Designing a minibinder against a class 3 adenylate cyclase

A loop proline, set between a tyrosine and a glycine, marks one edge of the binding site on this class 3 adenylate cyclase from Actinomycetes. The rest is largely helical, rich in alanine, leucine and threonine. All structures and outcomes here are computed, and experiments might tell a different story.

Target sequence: MDTSADVPRHRAIVAVDIEDSTKRTNSVRTRLRTVLFELLDEALAAGGIGRKHRDPFVDRGDGALCLIRPFDQLPKTLLLTTVVPALAVLLEKHAESRPELAFRLRVAVHAGEVHRDSRASYGEDVDIACRLVDAPELKRRLRETTAPLALAVSQEIHRAVVRHGYPGIDRAAFTQAVHIKLGEERLRGWLYTPEAGEPEEGLTA

Starting minibinder, 80 residues: MSKKERKKEIKKSLDELIKLVKSAEDGGLNSYGIAIYLKRIMRQYGFKSLEEAKEFIKKNFDGDKLEELKSFLRIAKKIS

Computed backbone of the complex, before any changes:
Amino acid sequence: MDTSADVPRHRAIVAVDIEDSTKRTNSVRTRLRTVLFELLDEALAAGGIGRKHRDPFVDRGDGALCLIRPFDQLPKTLLLTTVVPALAVLLEKHAESRPELAFRLRVAVHAGEVHRDSRASYGEDVDIACRLVDAPELKRRLRETTAPLALAVSQEIHRAVVRHGYPGIDRAAFTQAVHIKLGEERLRGWLYTPEAGEPEEGLTA
Amino acid sequence: MSKKERKKEIKKSLDELIKLVKSAEDGGLNSYGIAIYLKRIMRQYGFKSLEEAKEFIKKNFDGDKLEELKSFLRIAKKIS
């Protein structure tokens, strides 16, 4: 039974889109989508986020929304310290093993109130995440780097997490560069790219 | 940042890793997540090698925490 009057639930929101998917044939896009959902599962699992900790993925065609339920053992910092970095490594490993199916991602991280009925997840905070992942500034940042992904975080995530410099998060690596419009409001976003091929000699035995 | 403050922040980061692995429910970081988290902390605070990180851990932790962090370092070495 449809309960469209349900109140919203708080979610951390990770939106992802495949770079330049429309430049691929439909058969390739089908295979990329299969890989995308597999890598998302693995990246979330690296951060301790299993299926019981999230809603089913929201399929966006050549992208997805990951809607993560609030649990004390799963702080939002995990998305930036572990999940997104794991996704970057997984994308690199995939590109090495299957170069013909290599792809990169735009990623956006937000949190807020999400509405859900029998048909969709929706609401202003979903719109914010989607606008961030589609932002021209994020698209440009990805084009200008060799990293496997580029990340935009919302003003909410920057205010609540990034600027405080919690363990594993370097605030100086995030640059205010995204501006999105939602109705009459103008919202800000911060960009980050993981360093591709960076660690010369840090962490080898 | 002072040497004392840096040390305190590294210790807090490693304590947080222990908590993230010890989930109260099913879940918690898997081996891949442990390696990712550790390598980010080491990069953030300028550790040049796993050996340097191991020496820091031996100086600043004892008991169960020391043994847990040593096992995490072994995991990170195997995965890299």

The binder lays its second helix across target T81, T82, P85 and A86. Its first helix reaches P167, and the connecting loop runs past G47 and K52. Mutations are always in the binder, and each variant is compared with the parent, the best design so far.

1. R40Q is expected to be a stronger binder. In helix 2, the arginine hydrogen-bonds to target Y192 and the backbone of T81 and G168. Glutamine gives up those bonds but lies against T81, P85 and G168, while binder Q44 gains backbone hydrogen bonds to Y166 and I169. The shorter, neutral side chain may let the helix settle against this target loop. R40Q is carried forward.

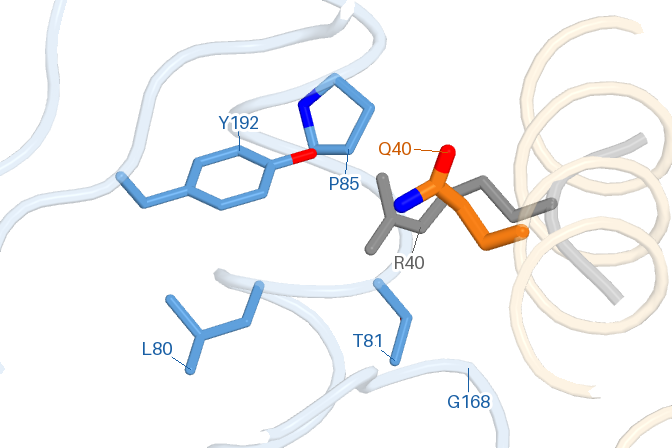
R40Q near target T81, P85, G168 and Y192, with the old side chain gray, the new one orange and target residues blue. Throughout, dashed lines are the polar contacts of just the one model drawn; the discussion ignores those that don't recur across predictions.

2. G33L scores far below the parent. The helix 2 glycine only grazes target A46 and T82, and with leucine the binder cannot be placed reliably. There is probably no room for this side chain.

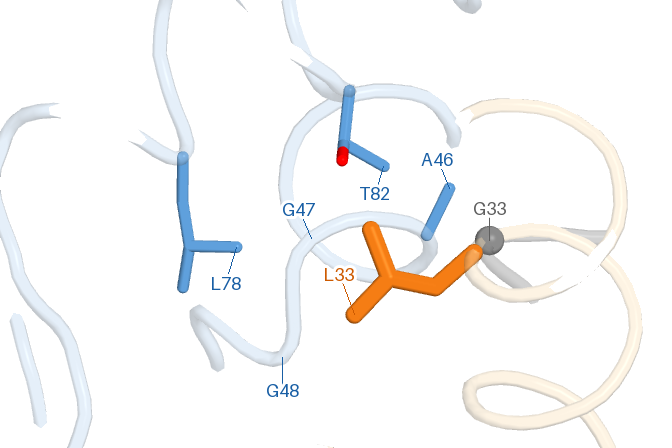
G33L overlaid on the parent's pose, beside target A46, G47 and T82.

3. With G33E, the modelled interface deteriorates sharply. Again no dependable pose emerges. Since oily and charged replacements fare alike, the likely problem is bulk where the helix approaches target A46 and T82.

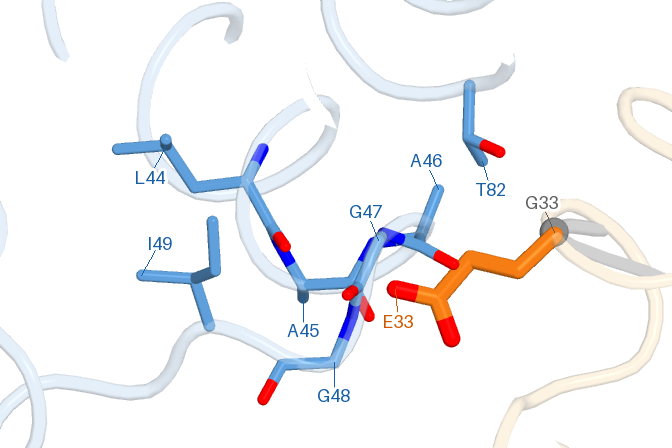
G33E overlaid on the parent's pose, near target A45, A46 and T82.

4. Y37F, Q44H and S49Q together give a weaker modelled interaction. Binder Q44 hydrogen-bonds to the target backbone at G165, Y166, G168 and I169, whereas histidine merely rests on D170. F37 keeps T81 but loses L78, Q49 finds no lasting partner, and the pose shifts. The lost amide bonds are a plausible cause, though the mutations are not separated.

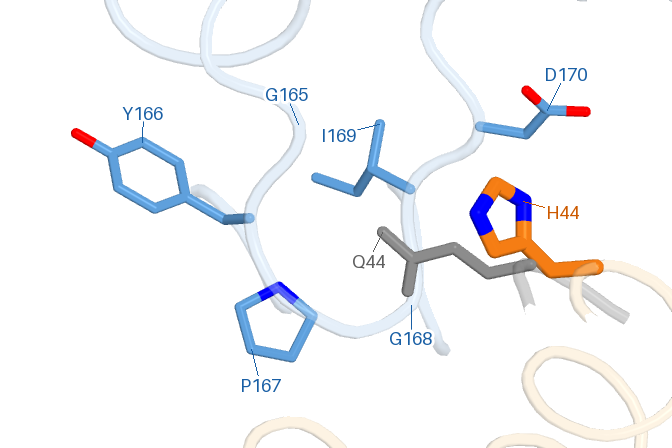
Q44H beside the target loop from G165 to D170.

5. I36L scores about level with the parent. The helix 2 isoleucine covers target T82, P85, A86 and V89, while leucine retains only A86. A new salt bridge from binder R43 to target E195 may compensate. Isoleucine stays.

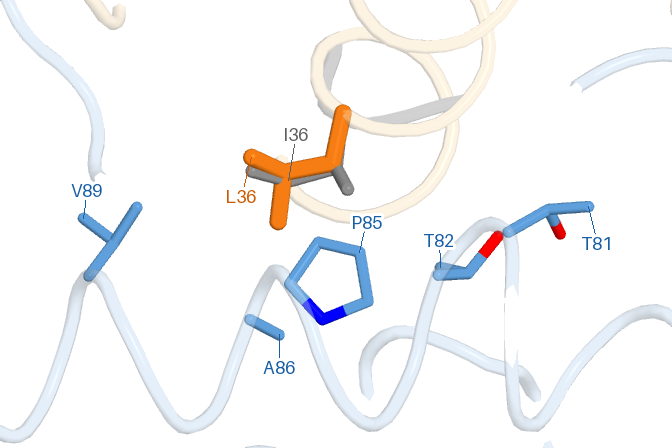
I36L facing target T82, P85, A86 and V89.

6. The combination S13I, N30D and M42Q is expected to be a much weaker binder. In the parent, S13 in helix 1 sits against target P167, loop residue N30 brushes A45 and A46, and M42 has no persistent contact. The variant has no trustworthy pose, so the cause remains open.

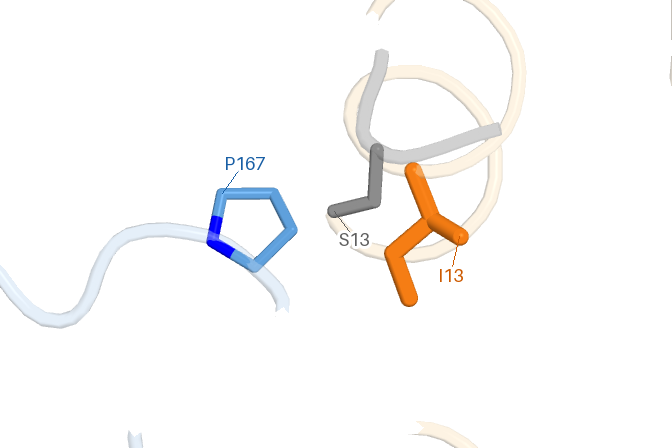
S13I next to target P167.

7. With Y37F alone, the modelled interface improves. The helix 2 ring keeps target L78 and T81 and now also reaches P167. Removing the hydroxyl probably suits this mostly nonpolar patch, and the result suggests that variant 4 suffered from its other mutations. F37 joins the parent.

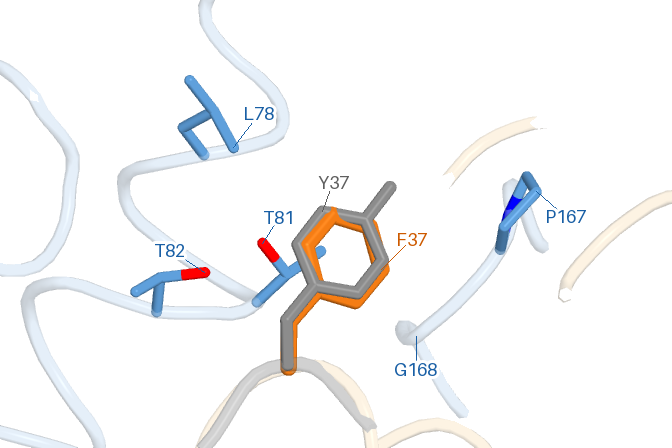
Y37F among target L78, T81 and P167.

8. D26E leaves the modelled interaction essentially unchanged. The loop aspartate forms a salt bridge with target K52, which the longer glutamate does not maintain. That bridge seems to contribute little in this parent, and D26 is retained.

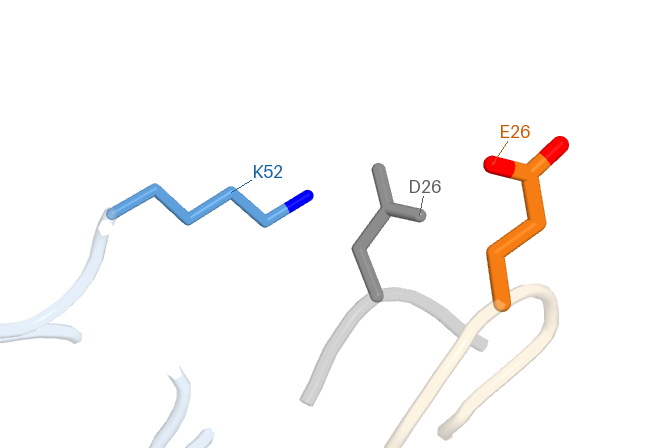
D26E near target K52.

9. G27N scores below the parent. The loop glycine skims target G47, G48, H53 and L74, while asparagine leans on H53 and hydrogen-bonds to it. These added contacts do not explain the loss.

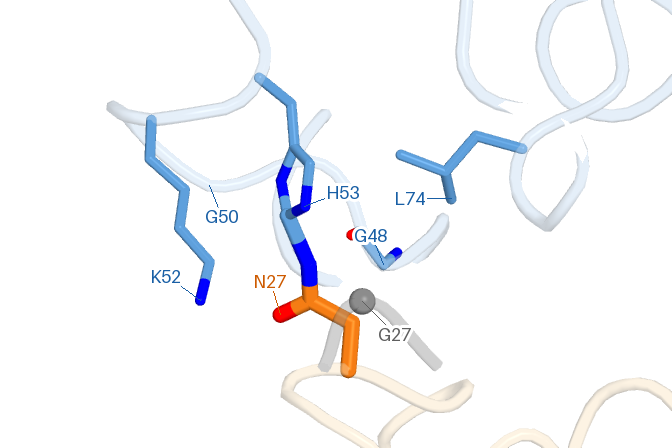
G27N near target G48, H53 and L74.

10. With S13M, L29H and K48Y, the modelled interaction gets much weaker. H29 keeps the loop leucine's contact with target L78, adds G47 and hydrogen-bonds to T82, while Y48 remains peripheral. M13 leaves P167, as do binder E16 and F37. Releasing the proline may matter, as may placing a polar ring beside L78.

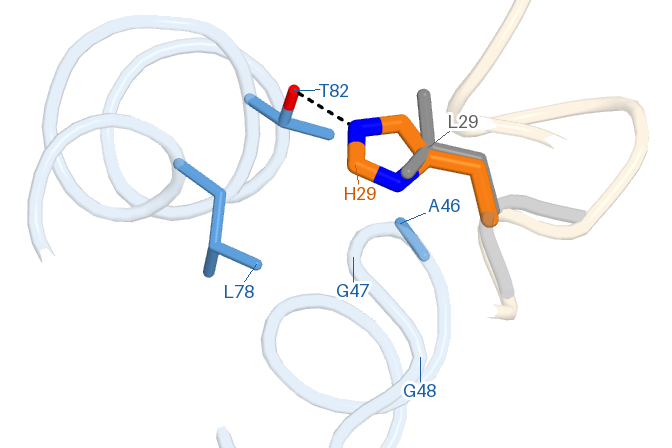
L29H beside target G47, L78 and T82.

11. F37E, K39E and Q40G together score far below the parent. No reliable pose remains. Glutamate replaces the ring lying on target L78, T81 and P167, glycine removes the side chain covering P85, and position 39 becomes acidic beside target E198. Any of these could be costly.

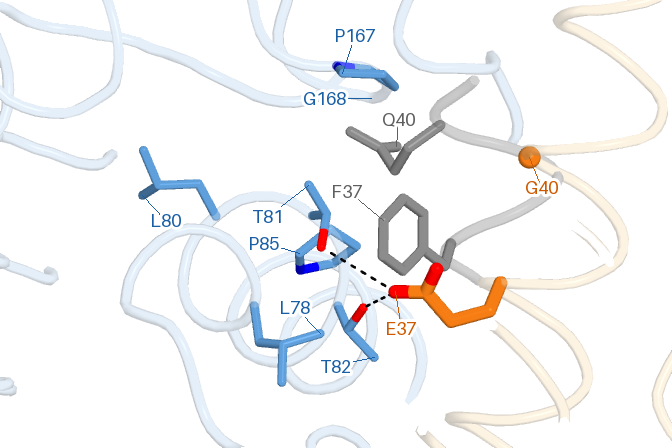
F37E and Q40G near target L78, T81, P85 and P167.

12. The variant with L20R, G27T and Y32L is expected to be a stronger binder. In helix 1, R20 trades leucine's contact with target P75 for L78 and a hydrogen bond to the Q73 backbone. T27 nestles against H53, Q73 and L74, which glycine at most grazed. L32 keeps A86 and L90 and exchanges V89 for A46, a reasonable setting for a compact aliphatic group. The credit cannot be divided, and all three are carried forward.

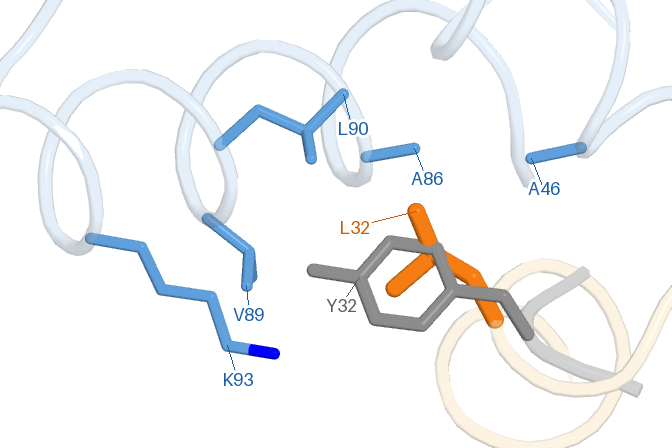
Y32L among target A46, A86, V89 and L90.

13. G28A makes the modelled interface deteriorate greatly. Both glycine and alanine make only glancing contact with target G48, so the contacts offer no explanation. The binder loop may need a backbone conformation that glycine adopts most easily.

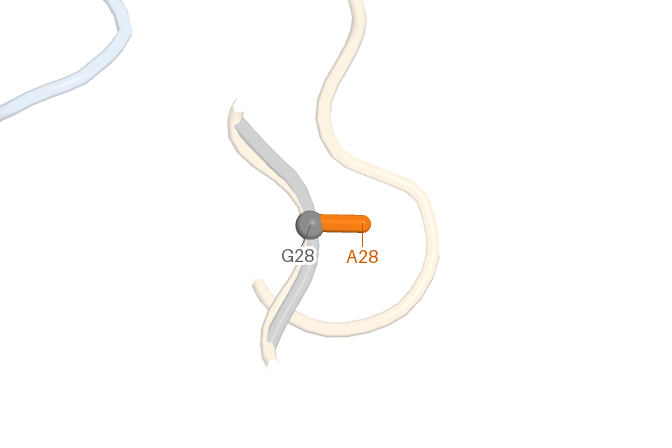
G28A, with no target residue close enough to be drawn.

14. N30I is expected to be a much weaker binder. The loop asparagine rests on target A46, which isoleucine hardly reaches. Binder D26 also loses its bridge to K52, and T27 leaves H53 and Q73, suggesting that the branched side chain disturbs the whole loop.

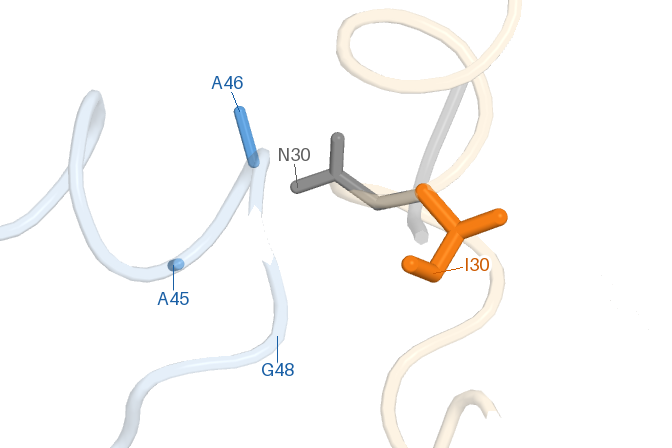
N30I near target A45, A46 and G48.

15. K12E, D26E and G28A together score far below the parent. Position 12 stays clear of the target, E26 preserves the K52 salt bridge, and A28 still just grazes G48. G28A is the likeliest cause, since it produces a large loss alone.

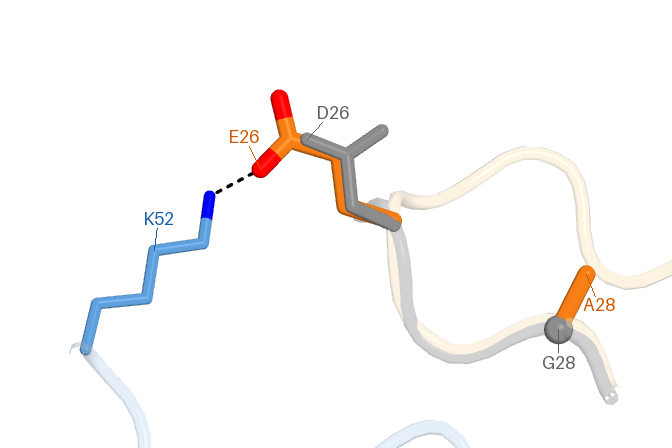
D26E and G28A, shown with target K52.

16. With D26G, Q44D and K77Y, the modelled interaction gets far weaker. G26 cannot pair with target K52, and D44 loses the glutamine's backbone hydrogen bonds, only brushing G168. Aspartate is shorter and cannot donate to backbone carbonyls, which may account for some of the loss. Y77, in helix 4, picks up G202 and L203 without rescuing the variant.

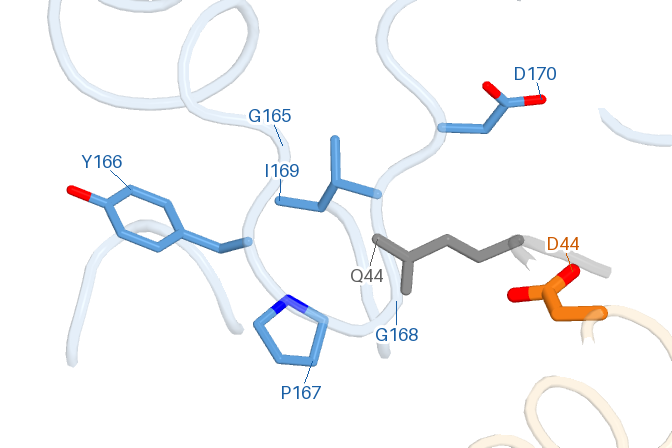
Q44D against the target loop from G165 to D170.

17. G28P, L29M and F37I bring a large deterioration of the modelled interface. I37 keeps target T81 but lacks the ring's reach to P167 and G168. M29 slips off G47, and P28 has only marginal contact with A45 and G48. Both the lost aromatic surface and a stiffened loop could contribute.

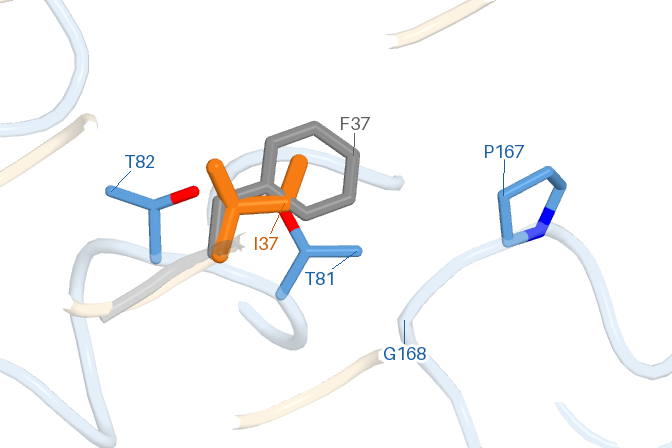
F37I near target T81, P167 and G168.

18. R20W, G28L and E51H together score below the parent. W20 lies on target G47 and L78 but loses arginine's bond to Q73, while H51 stays out of contact. L28 skims A45 and G48, and binder D26 and T27 lose their holds on K52, H53 and Q73. The drop is smaller than with G28A alone, which argues against simple crowding at position 28.

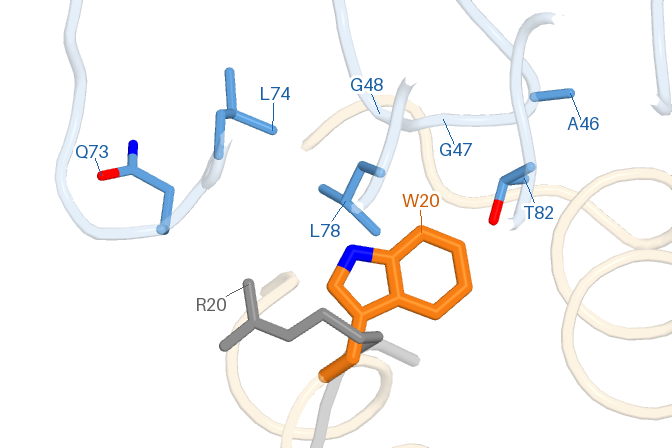
R20W near target G47, Q73 and L78.

The best design overall is variant 12, carrying L20R, G27T, Y32L, Y37F and R40Q. It scores far above the starting design, and its interface is predicted with confidence.

Final sequence: MSKKERKKEIKKSLDELIKRVKSAEDTGLNSLGIAIFLKQIMRQYGFKSLEEAKEFIKKNFDGDKLEELKSFLRIAKKIS

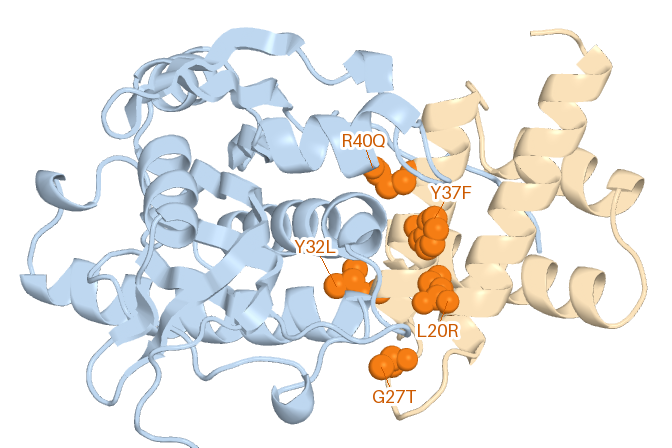
The final complex, with the target pale blue, the binder pale orange and side chains that differ from the start as orange spheres.

The predictions favor a binder whose second helix carries the interface. It presents aliphatic side chains at 32 and 36 to the target surface around A86, phenylalanine rather than tyrosine at 37 against T81 and P167, and glutamine rather than arginine at 40 over P85. Glutamine at 44 bonds to the backbone of the target's proline loop, and both variants replacing it, each with other mutations, score lower.

In helix 1 and the following loop, the predictions favor keeping S13 beside target P167 and N30 on A46. R20 and T27 near target Q73 are supported only as a set with L32, while the acid facing K52 can be aspartate or glutamate. The clearest things to avoid are bulk at binder position 33, replacing the glycine at 28, and isoleucine at 30. An extra hydrogen bond, as with asparagine at 27, is not enough to make a better predicted binder.